The target is the light-independent protochlorophyllide reductase subunit B-like C-terminal domain-containing protein from Nitrospiraceae.

Target sequence: MMRCTCGSDFRCEVLEEWEDGQILLRYRCNRCGFRVGIETDDRKGGVLFDNPVWTDEARHRLERLPPYVGPLVRQDVEDYADRNGLTVISTDVMTEAGNQGMVSWHPEAKQRLSRVPGPVRAMARVELERTAQDRGLSEVTVELMEEIKARYFGMAAPRS

Starting minibinder sequence: QRRRLRRRFRRVVRDPRLRRRFRRLLRRLDSRLRRLFPPDTDVYLYVFDPDNKFVGEEFRIRR

This is the structural model for those sequences.
């Protein structure tokens, strides 16, 4: 924790993503109101934090997810970050975690998912990946999509 | 975003009173930031007063 010249502590109030993997942190002194901005690389900026932190952009992306999807995605992304020694979780880290998540997608299953309307698609993706993970599967297949169809509104509406 | 922040910085730094407050804060923070960051890390420091009128000077922190 950074300390102000007034003797009080600075509190981080903003963590923004900037170009080229840069982040801006803005700290505010609780007592005198001075603000300090620190701009640095997102990988190295993690030394300022004891625990994983989400950029404002990444947190907003997470908060736009459906209510029970968000906690699952947060856990998956934080697990990915921990495995890779990352403390600052940016939108790029979220994308990487999604691309290199716990399971892969068979090309035909991925194609079928792309035909699902956007809101249902996001829900279907998370549920199928979670189910595969729970079963120790490394891949989401068309067969898995068919199995889940009856339980989950037909969200993974595969071809017969 | 950096470019816009730097433009505000130049205007505020021209105020001698704010410049003195900035230098005091920077000196106190500099030794701590040098201890925390790995060698050869580019870290830029900006300082704002309570009215958000002051944007600190851009400094590179190296060891």
């Amino acid at each position: 924790m950074m300390r102000c010249t007034c003797g009080s502590d600075f509190r981080c109030e903003v963590l923004e993503e900037w170009e080229d993997g840069q982040i801006l942190l803005r700290y505010r002194c609780n007592r005198c109101g001075f603000r300090v901005g620190i701009e640095t690389d997102d990988r190295k900026g993690g030394v300022l934090f004891d625990n994983p932190v989400w950029t404002d952009e990444a947190r907003h992306r997470l908060e736009r997810l459906p209510p029970y999807v968000g906690p699952l995605v947060r856990q998956d992304v934080e697990d990915y970050a921990d495995r890779n020694g990352l403390t600052v979780i940016s939108t790029d880290v979220m994308t990487e975690a999604g691309n290199q998540g716990m399971v892969s997608w068979h090309p035909e299953a991925k194609q079928r998912l792309s035909r699902v309307p956007g809101p249902v698609r996001a829900m279907a993706r998370v549920e199928l990946e979670r189910t595969a993970q729970d079963r120790g599967l490394s891949e989401v297949t068309v067969e898995l999509m068919e199995e889940i169809k009856a339980r989950y509104f037909g969200m993974a509406a595969p071809r017969s | 975003q950096r470019r816009r922040l730097r433009r505000r910085f130049r205007r505020v730094v021209r105020d001698p009173r704010l410049r003195r407050r900035f230098r005091r804060l920077l000196r106190r923070l500099d030794s701590r930031l040098r201890r925390l960051f790995p060698p050869d890390t580019d870290v830029y420091l900006y300082v704002f007063d309570p009215d958000n009128k002051f944007v600190g000077e851009e400094f590179r922190i190296r060891r």

All structures and outcomes here are computed predictions, and nothing has been measured.

## Trial 1

Q: What does p.Arg28His do in the binder's helix?

A: The modelled interaction gets stronger. Arg28 packs against Thr5 in the target's N-terminal loop. Histidine keeps that contact and adds a hydrogen bond to the backbone of target Arg3, while binder Leu25 gains contact with target Phe34. The shorter, less flexible side chain may hold its polar group better placed for the loop. This design becomes the incumbent, the best so far.

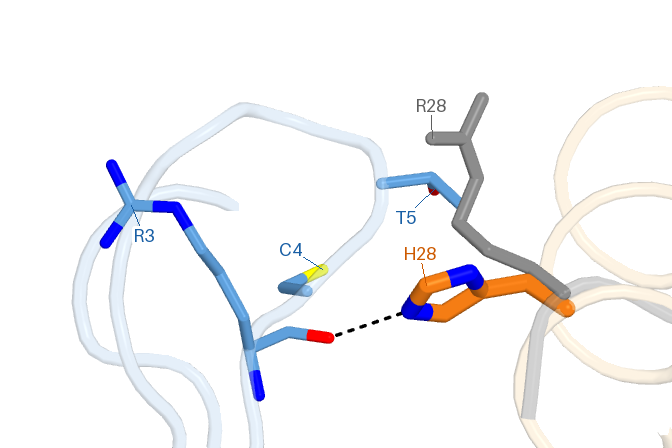
Position 28 in p.Arg28His beside target Arg3, Cys4 and Thr5, with the old side chain gray, the new one orange and target residues blue. These views use one predicted model apiece and draw its polar contacts as dashes; the text goes by what most predictions agree on, which may be fewer bonds.

## Trial 2

Q: One helical turn further along, what is the effect of p.Arg32Tyr?

A: The mutant is expected to be a stronger binder. In the incumbent, Arg32 only grazes target Met1. Tyrosine hydrogen-bonds to that residue's backbone and packs against target Met2, so a ring with a polar tip seems to suit this loop. Tyr32 is kept.

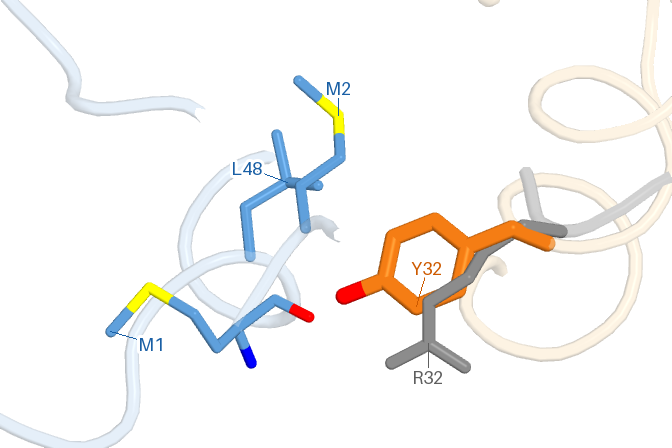
The p.Arg32Tyr site with target Met1, Met2 and Leu48.

## Trial 3

Q: How do p.Val43Thr and p.Phe48Gly fare together in the binder's first strand?

A: They tie with the incumbent and are not kept. Val43 has little contact, whereas threonine packs and hydrogen-bonds with target Thr40. Gly48 loses the phenylalanine's packing on target Arg35 but preserves the backbone hydrogen bond to it. Elsewhere, binder Arg4 gains contact with target Trp18, and binder Asp42 loses its backbone bond to target Thr40. Gains and losses may cancel.

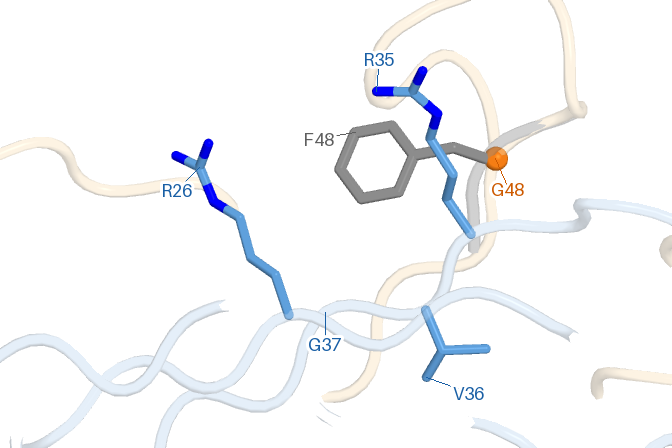
The p.Phe48Gly site with target Arg26, Arg35, Val36 and Gly37.

## Trial 4

Q: What follows from p.Thr41Val, in the loop after the binder's helix?

A: The modelled interaction is essentially unchanged. These similarly shaped side chains both pack against target Lys44, suggesting that the hydroxyl adds little. The incumbent stays.

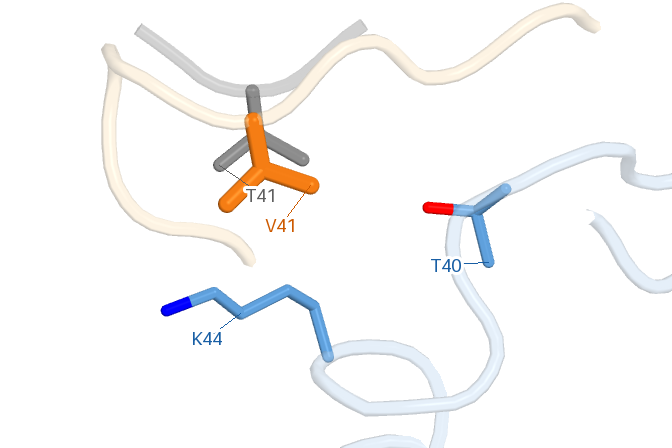
The p.Thr41Val site with target Thr40 and Lys44.

## Trial 5

Q: What happens with p.Leu5Trp, in the binder's N-terminal loop?

A: The score is about the same. Leu5 has no consistent target contact in this incumbent, while the larger tryptophan reaches target Gly37. That added contact brings no evident benefit, and leucine remains.

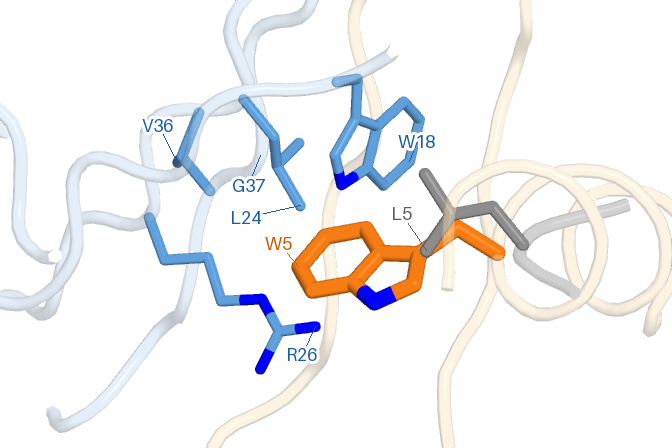
The p.Leu5Trp site with target Trp18, Leu24, Arg26, Val36 and Gly37.

## Trial 6

Q: How does the helix mutation p.Leu33His compare with the incumbent?

A: It is inferior by the score and is dropped. Both side chains pack against target Ile38, so no lost contact explains the result. A polar imidazole is probably a poorer partner than leucine for this hydrophobic strand residue.

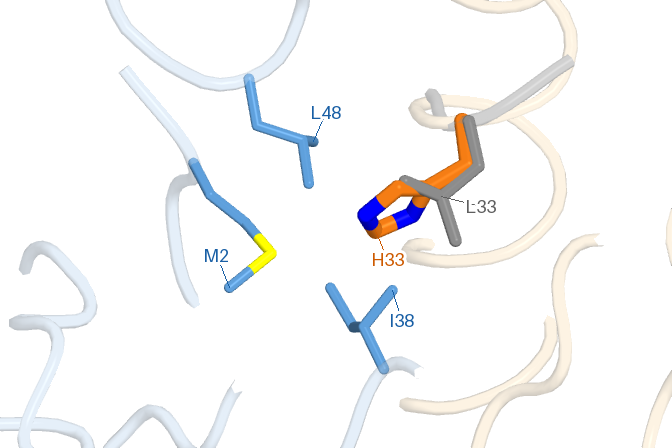
The p.Leu33His site with target Met2, Ile38 and Leu48.

## Trial 7

Q: Near the end of the binder's helix, what does p.Leu36Pro do?

A: The modelled interaction gets weaker, so Leu36 stays. Leucine packs against Val47 and Leu48 in a target helix, whereas proline merely brushes Val47. Binder Phe22 and Leu33 lose their packing on target Phe34 and Ile38, and binder His28 loses its hydrogen bond. New contacts from binder Leu25 to target Val36 and binder Pro38 to target Lys44 do not compensate. Such scattered changes suggest that proline, lacking a backbone NH, distorts or shifts the binder's helix.

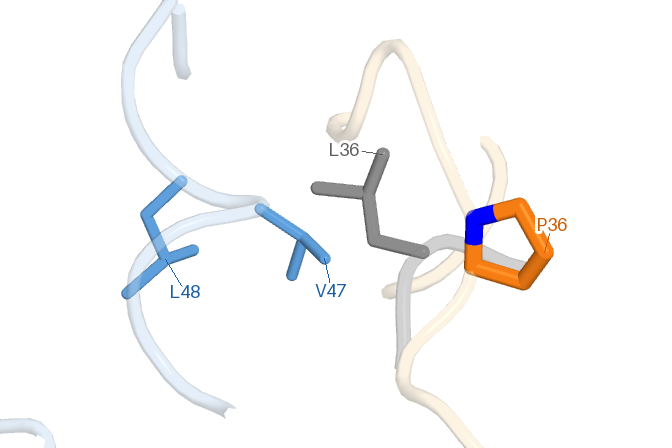
The p.Leu36Pro site with target Val47 and Leu48.

## Trial 8

Q: What is the result of p.Phe37Met, just past the binder's helix?

A: Predicted binding is much the same. Phe37 packs against target Thr40, Lys44, Gly45, Val47 and Leu48, and methionine retains Lys44, Val47 and Leu48. Binder Pro38 and the backbone of binder Asp40 also engage target Lys44, while binder Arg8 comes near the like-charged target Arg26. A flexible hydrophobic side chain appears adequate here, but the incumbent keeps Phe37.

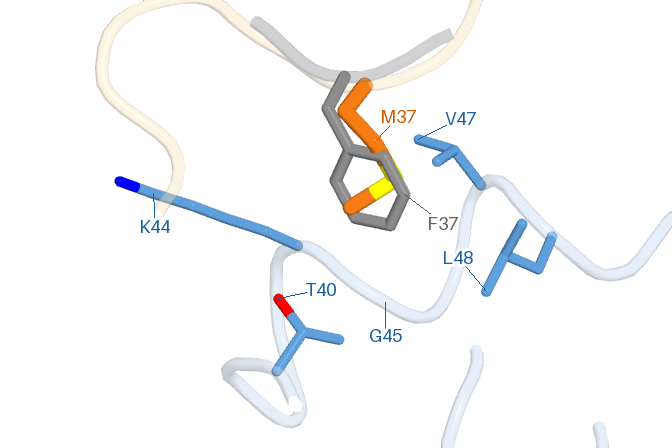
The p.Phe37Met site with target Thr40, Lys44, Gly45, Val47 and Leu48.

## Trial 9

Q: What comes of pairing p.Val43Lys with p.Asp49Asn in the binder's first strand?

A: This design is expected to be a weaker binder and is discarded. Position 43 stays at the fringe of target Glu39 and Thr40, and position 49 at the fringe of target Gly33. These marginal contacts do not explain the decline. Both mutations add net positive charge to an arginine-rich binder, which may be unhelpful, but their effects cannot be separated.

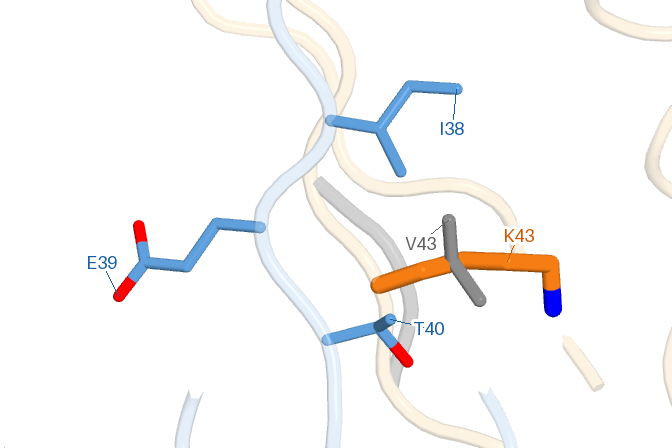
The p.Val43Lys site with target Ile38, Glu39 and Thr40.

## Trial 10

Q: How does the binder respond to p.Phe22Tyr in its helix and p.Pro50Asp after its first strand?

A: The pair is superior by the score, and both mutations enter the incumbent. Tyr22 packs against target Phe34, as phenylalanine does. Pro50 packs against target Gly33 and Phe34, whereas aspartate only skims target Gly33 and Arg35. Binder Phe48 gains contact with target Gly37. A freer backbone or a negative charge near target Arg35 might help, but neither mutation can be credited alone.

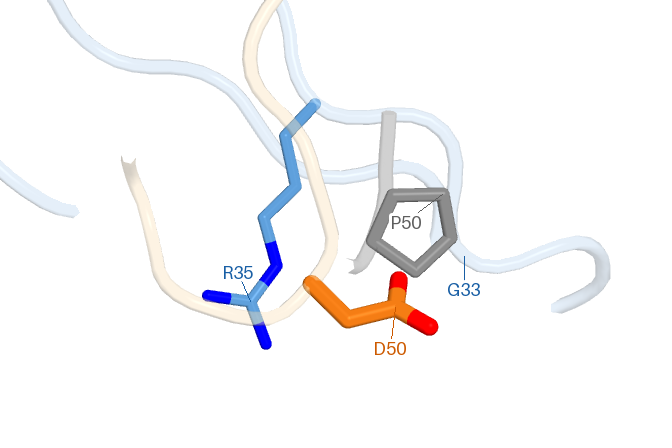
The p.Pro50Asp site with target Gly33 and Arg35, with the old binder overlaid on the new pose.

## Trial 11

Q: What do p.Val47His, p.Asp50Trp and p.Asn52Gly do, in the binder's first strand, following loop and second strand?

A: Together they make the modelled interaction weaker, and the trio is rejected. His47, like valine, hardly meets target Arg35 and Val36. Trp50 goes well beyond aspartate's light touch, packing against target Cys32, Gly33 and Phe34 and making a backbone hydrogen bond to target Arg35. Gly52 gives up the asparagine's hydrogen bond to that arginine. Binder Leu25 gains target Cys4, while binder Arg24 loses target Thr5. More packing does not ensure a better design, and the culprit is unclear.

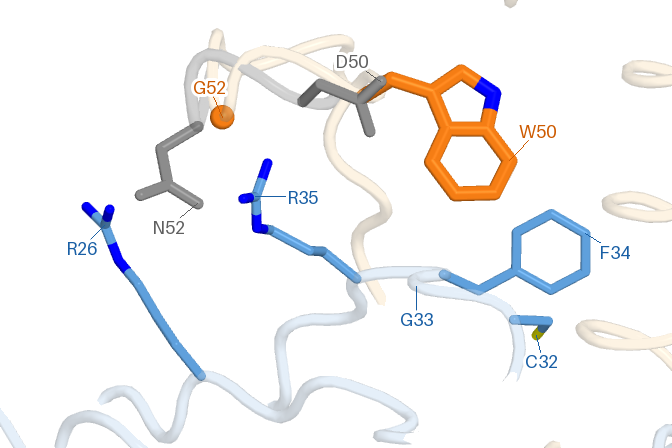
The p.Asp50Trp and p.Asn52Gly sites with target Arg26, Cys32, Gly33, Phe34 and Arg35.

## Trial 12

Q: Back in the binder's helix, what is the effect of p.Leu36Ser?

A: The design is level with the incumbent, which stays. Serine gives up most of leucine's packing on target Val47 and Leu48, while binder Tyr32 picks up contact with target Leu48. Since this loss is tolerated, the setback with proline more likely reflects its effect on the backbone than the missing leucine.

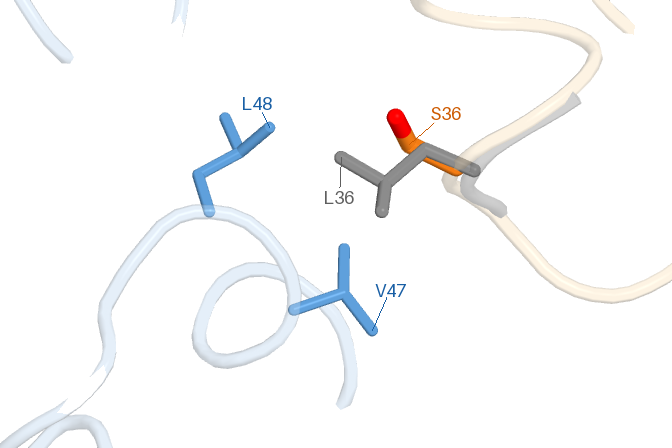
The p.Leu36Ser site with target Val47 and Leu48.

## Trial 13

Q: How does p.Leu25His fare in the middle of the binder's helix?

A: A weaker binder is expected, so leucine is retained. Leu25 packs against target Thr5, Phe10 and Phe34. Histidine keeps Thr5 and Phe34 and adds a hydrogen bond to Thr5, but loses Phe10. Binder Arg24 also loses its contact with target Thr5. The new polar bond apparently cannot replace a hydrophobic fit against both target rings.

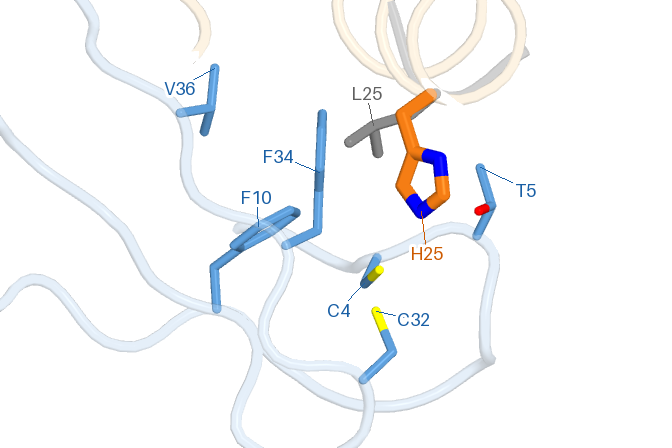
The p.Leu25His site with target Cys4, Thr5, Phe10, Cys32, Phe34 and Val36.

## Trial 14

Q: What happens with p.Tyr22Asp in the binder's helix and p.Tyr46Phe in its first strand?

A: The combination is inferior by the score, and both tyrosines stay. Asp22 largely loses the ring's packing on target Phe34. Phe46 keeps the packing on target Leu24 and Gly37 and the backbone bond to Gly37, and it gains target Ile38. However, it loses both the packing and the hydroxyl's hydrogen bond with target Glu39. Binder Arg24 loses target Thr5 as well. Either mutation could be responsible.

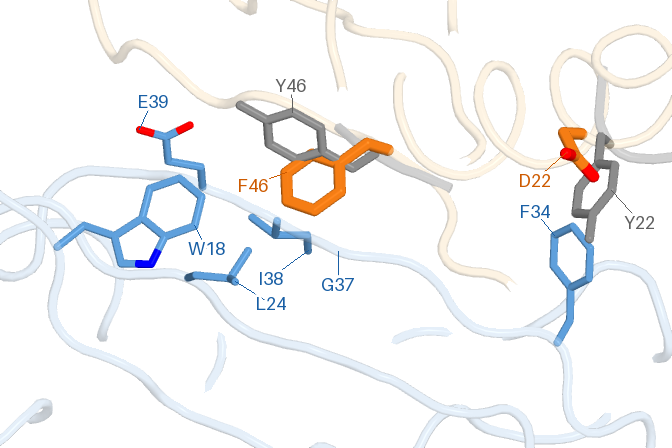
The p.Tyr46Phe and p.Tyr22Asp sites with target Trp18, Leu24, Phe34, Gly37, Ile38 and Glu39.

## Trial 15

Q: What results from p.Thr41Val and p.Asp42Pro in the loop after the binder's helix, plus p.Phe54Val in its second strand?

A: The modelled interaction gets stronger, and all three are carried forward. The contacts do not show why. Position 41 still packs against target Lys44, position 42 keeps its backbone hydrogen bond to target Thr40, and position 54 has no consistent target contact before or after. Proline might stiffen the loop in a useful shape. Val41 alone made no clear difference earlier, which points toward the other mutations or the combination.

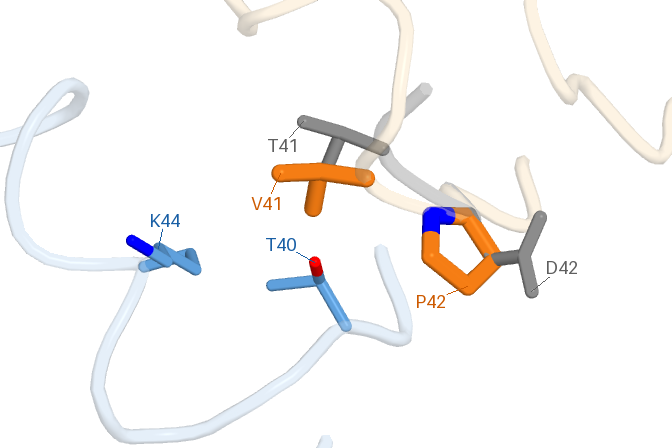
The p.Asp42Pro and p.Thr41Val sites with target Thr40 and Lys44.

## Trial 16

Q: How do the helix mutations p.Arg24His and p.Leu33Gln fare together?

A: The design is far inferior by the score and is discarded. In the incumbent, Arg24 packs against target Thr5 and Leu33 against target Ile38. The mutant has no reliably predicted placement on the target, so its contacts cannot be interpreted. The decline fits the earlier result for a polar residue at position 33, though His24 may contribute too.

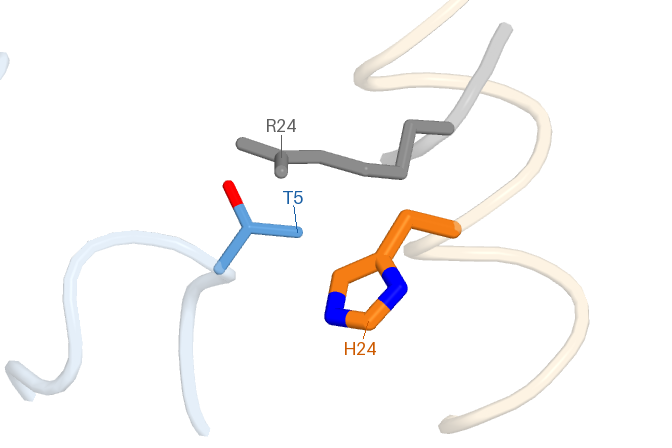
The p.Arg24His site with target Thr5.

## Trial 17

Q: What is the effect of p.Arg21Ala in the binder's helix with p.Phe48Ile in its first strand?

A: Expected binding hardly moves, and the incumbent stands. Alanine loses most of arginine's packing on target Phe34. Ile48 keeps the backbone bond to target Arg35 and the packing on Arg35 and Val36, while trading target Gly37 for Arg26. Binder Tyr46 gains packing on target Glu39, and binder Leu5 loses the contacts it has by now with target Trp18 and Leu24. As with glycine, the backbone bond at position 48 survives and may matter more than the side chain.

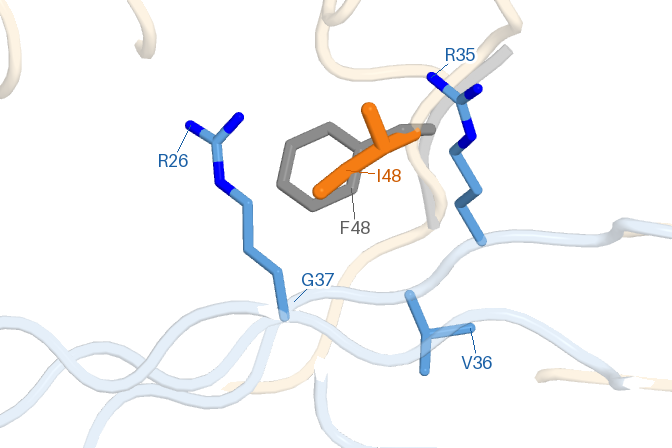
The p.Phe48Ile site with target Arg26, Arg35, Val36 and Gly37.

## Trial 18

Q: What do p.Leu29Val in the binder's helix and p.Asn52Gly in its second strand do together?

A: The result is expected to be a stronger binder, and it becomes the incumbent. Leu29 packs against target Met2, Phe10 and Val36, which the shorter valine only grazes. Gly52 loses the asparagine's hydrogen bond to target Arg35. These losses do not explain the gain, although relief of crowding or backbone strain is possible. Gly52 also appears in the rejected trio of trial 11, so it is no guarantee of improvement, and neither mutation is tested alone.

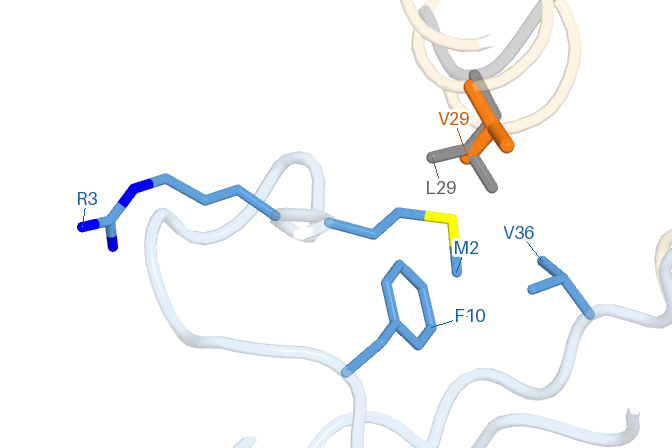
The p.Leu29Val site with target Met2, Arg3, Phe10 and Val36.

## Trial 19

Q: What does p.Arg3Gln do in the binder's N-terminal loop?

A: The modelled interaction stays about the same. Binder Arg3 packs against target Trp18, whereas glutamine makes no lasting contact. Neighbouring binder residues also cover that ring, which may make this contact dispensable. The incumbent is unchanged.

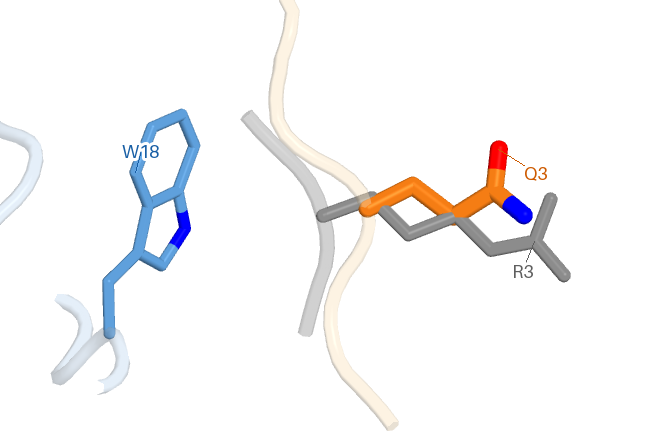
The p.Arg3Gln site with target Trp18.

## The final design

The best design comes from trial 18 and carries p.Phe22Tyr, p.Arg28His, p.Leu29Val, p.Arg32Tyr, p.Thr41Val, p.Asp42Pro, p.Pro50Asp, p.Asn52Gly and p.Phe54Val. It is far superior to the start by the score, and its interface is confidently predicted.

Final sequence: QRRRLRRRFRRVVRDPRLRRRYRRLLRHVDSYLRRLFPPDVPVYLYVFDDDGKVVGEEFRIRR

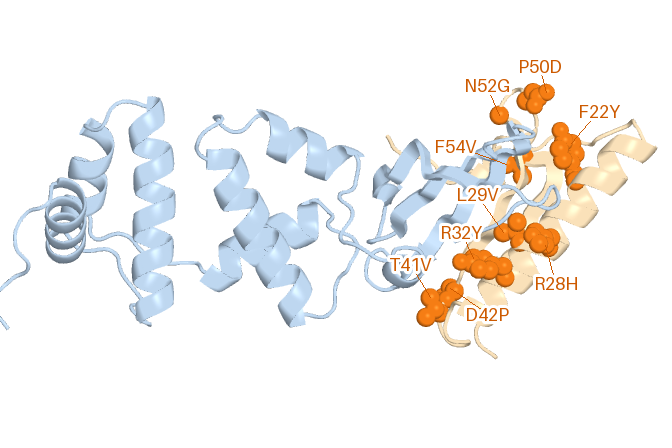
The whole final complex, with the target pale blue, the binder pale orange and side chains that differ from the start as orange spheres.

## What this target wants from a binder

The predictions favor a binder strand paired with the target's, with backbone hydrogen bonds from binder positions 44, 46 and 48 to target Glu39, Gly37 and Arg35. Binder Pro42 and Asp50 add backbone bonds at either end. The side chain at position 48 appears adaptable, while Tyr46 offers a hydroxyl to target Glu39.

On the binder's helix, they favor hydrophobic side chains at position 25, facing target Phe10 and Phe34, and position 33, facing target Ile38. Rings with polar groups, His28 and Tyr32, suit the target's N-terminal loop, and each improves the prediction as a single mutation. An aromatic residue at position 22 appears to suit target Phe34, and phenylalanine or methionine at position 37 covers target Val47 and Leu48. The binder's N-terminal arginines pack around target Trp18, with Arg2 and Arg4 forming salt bridges to target Glu57 and Glu39, though binder Arg3 is replaceable.

The predictions argue against polar replacements at binder positions 25 and 33 and against proline at position 36. With less certainty about which mutation is responsible, they also disfavor replacing Tyr22 with aspartate while removing the Tyr46 hydroxyl. Bulk added just for contact is not favored either: tryptophan brings no gain at position 5, nor at position 50 in the combination tried.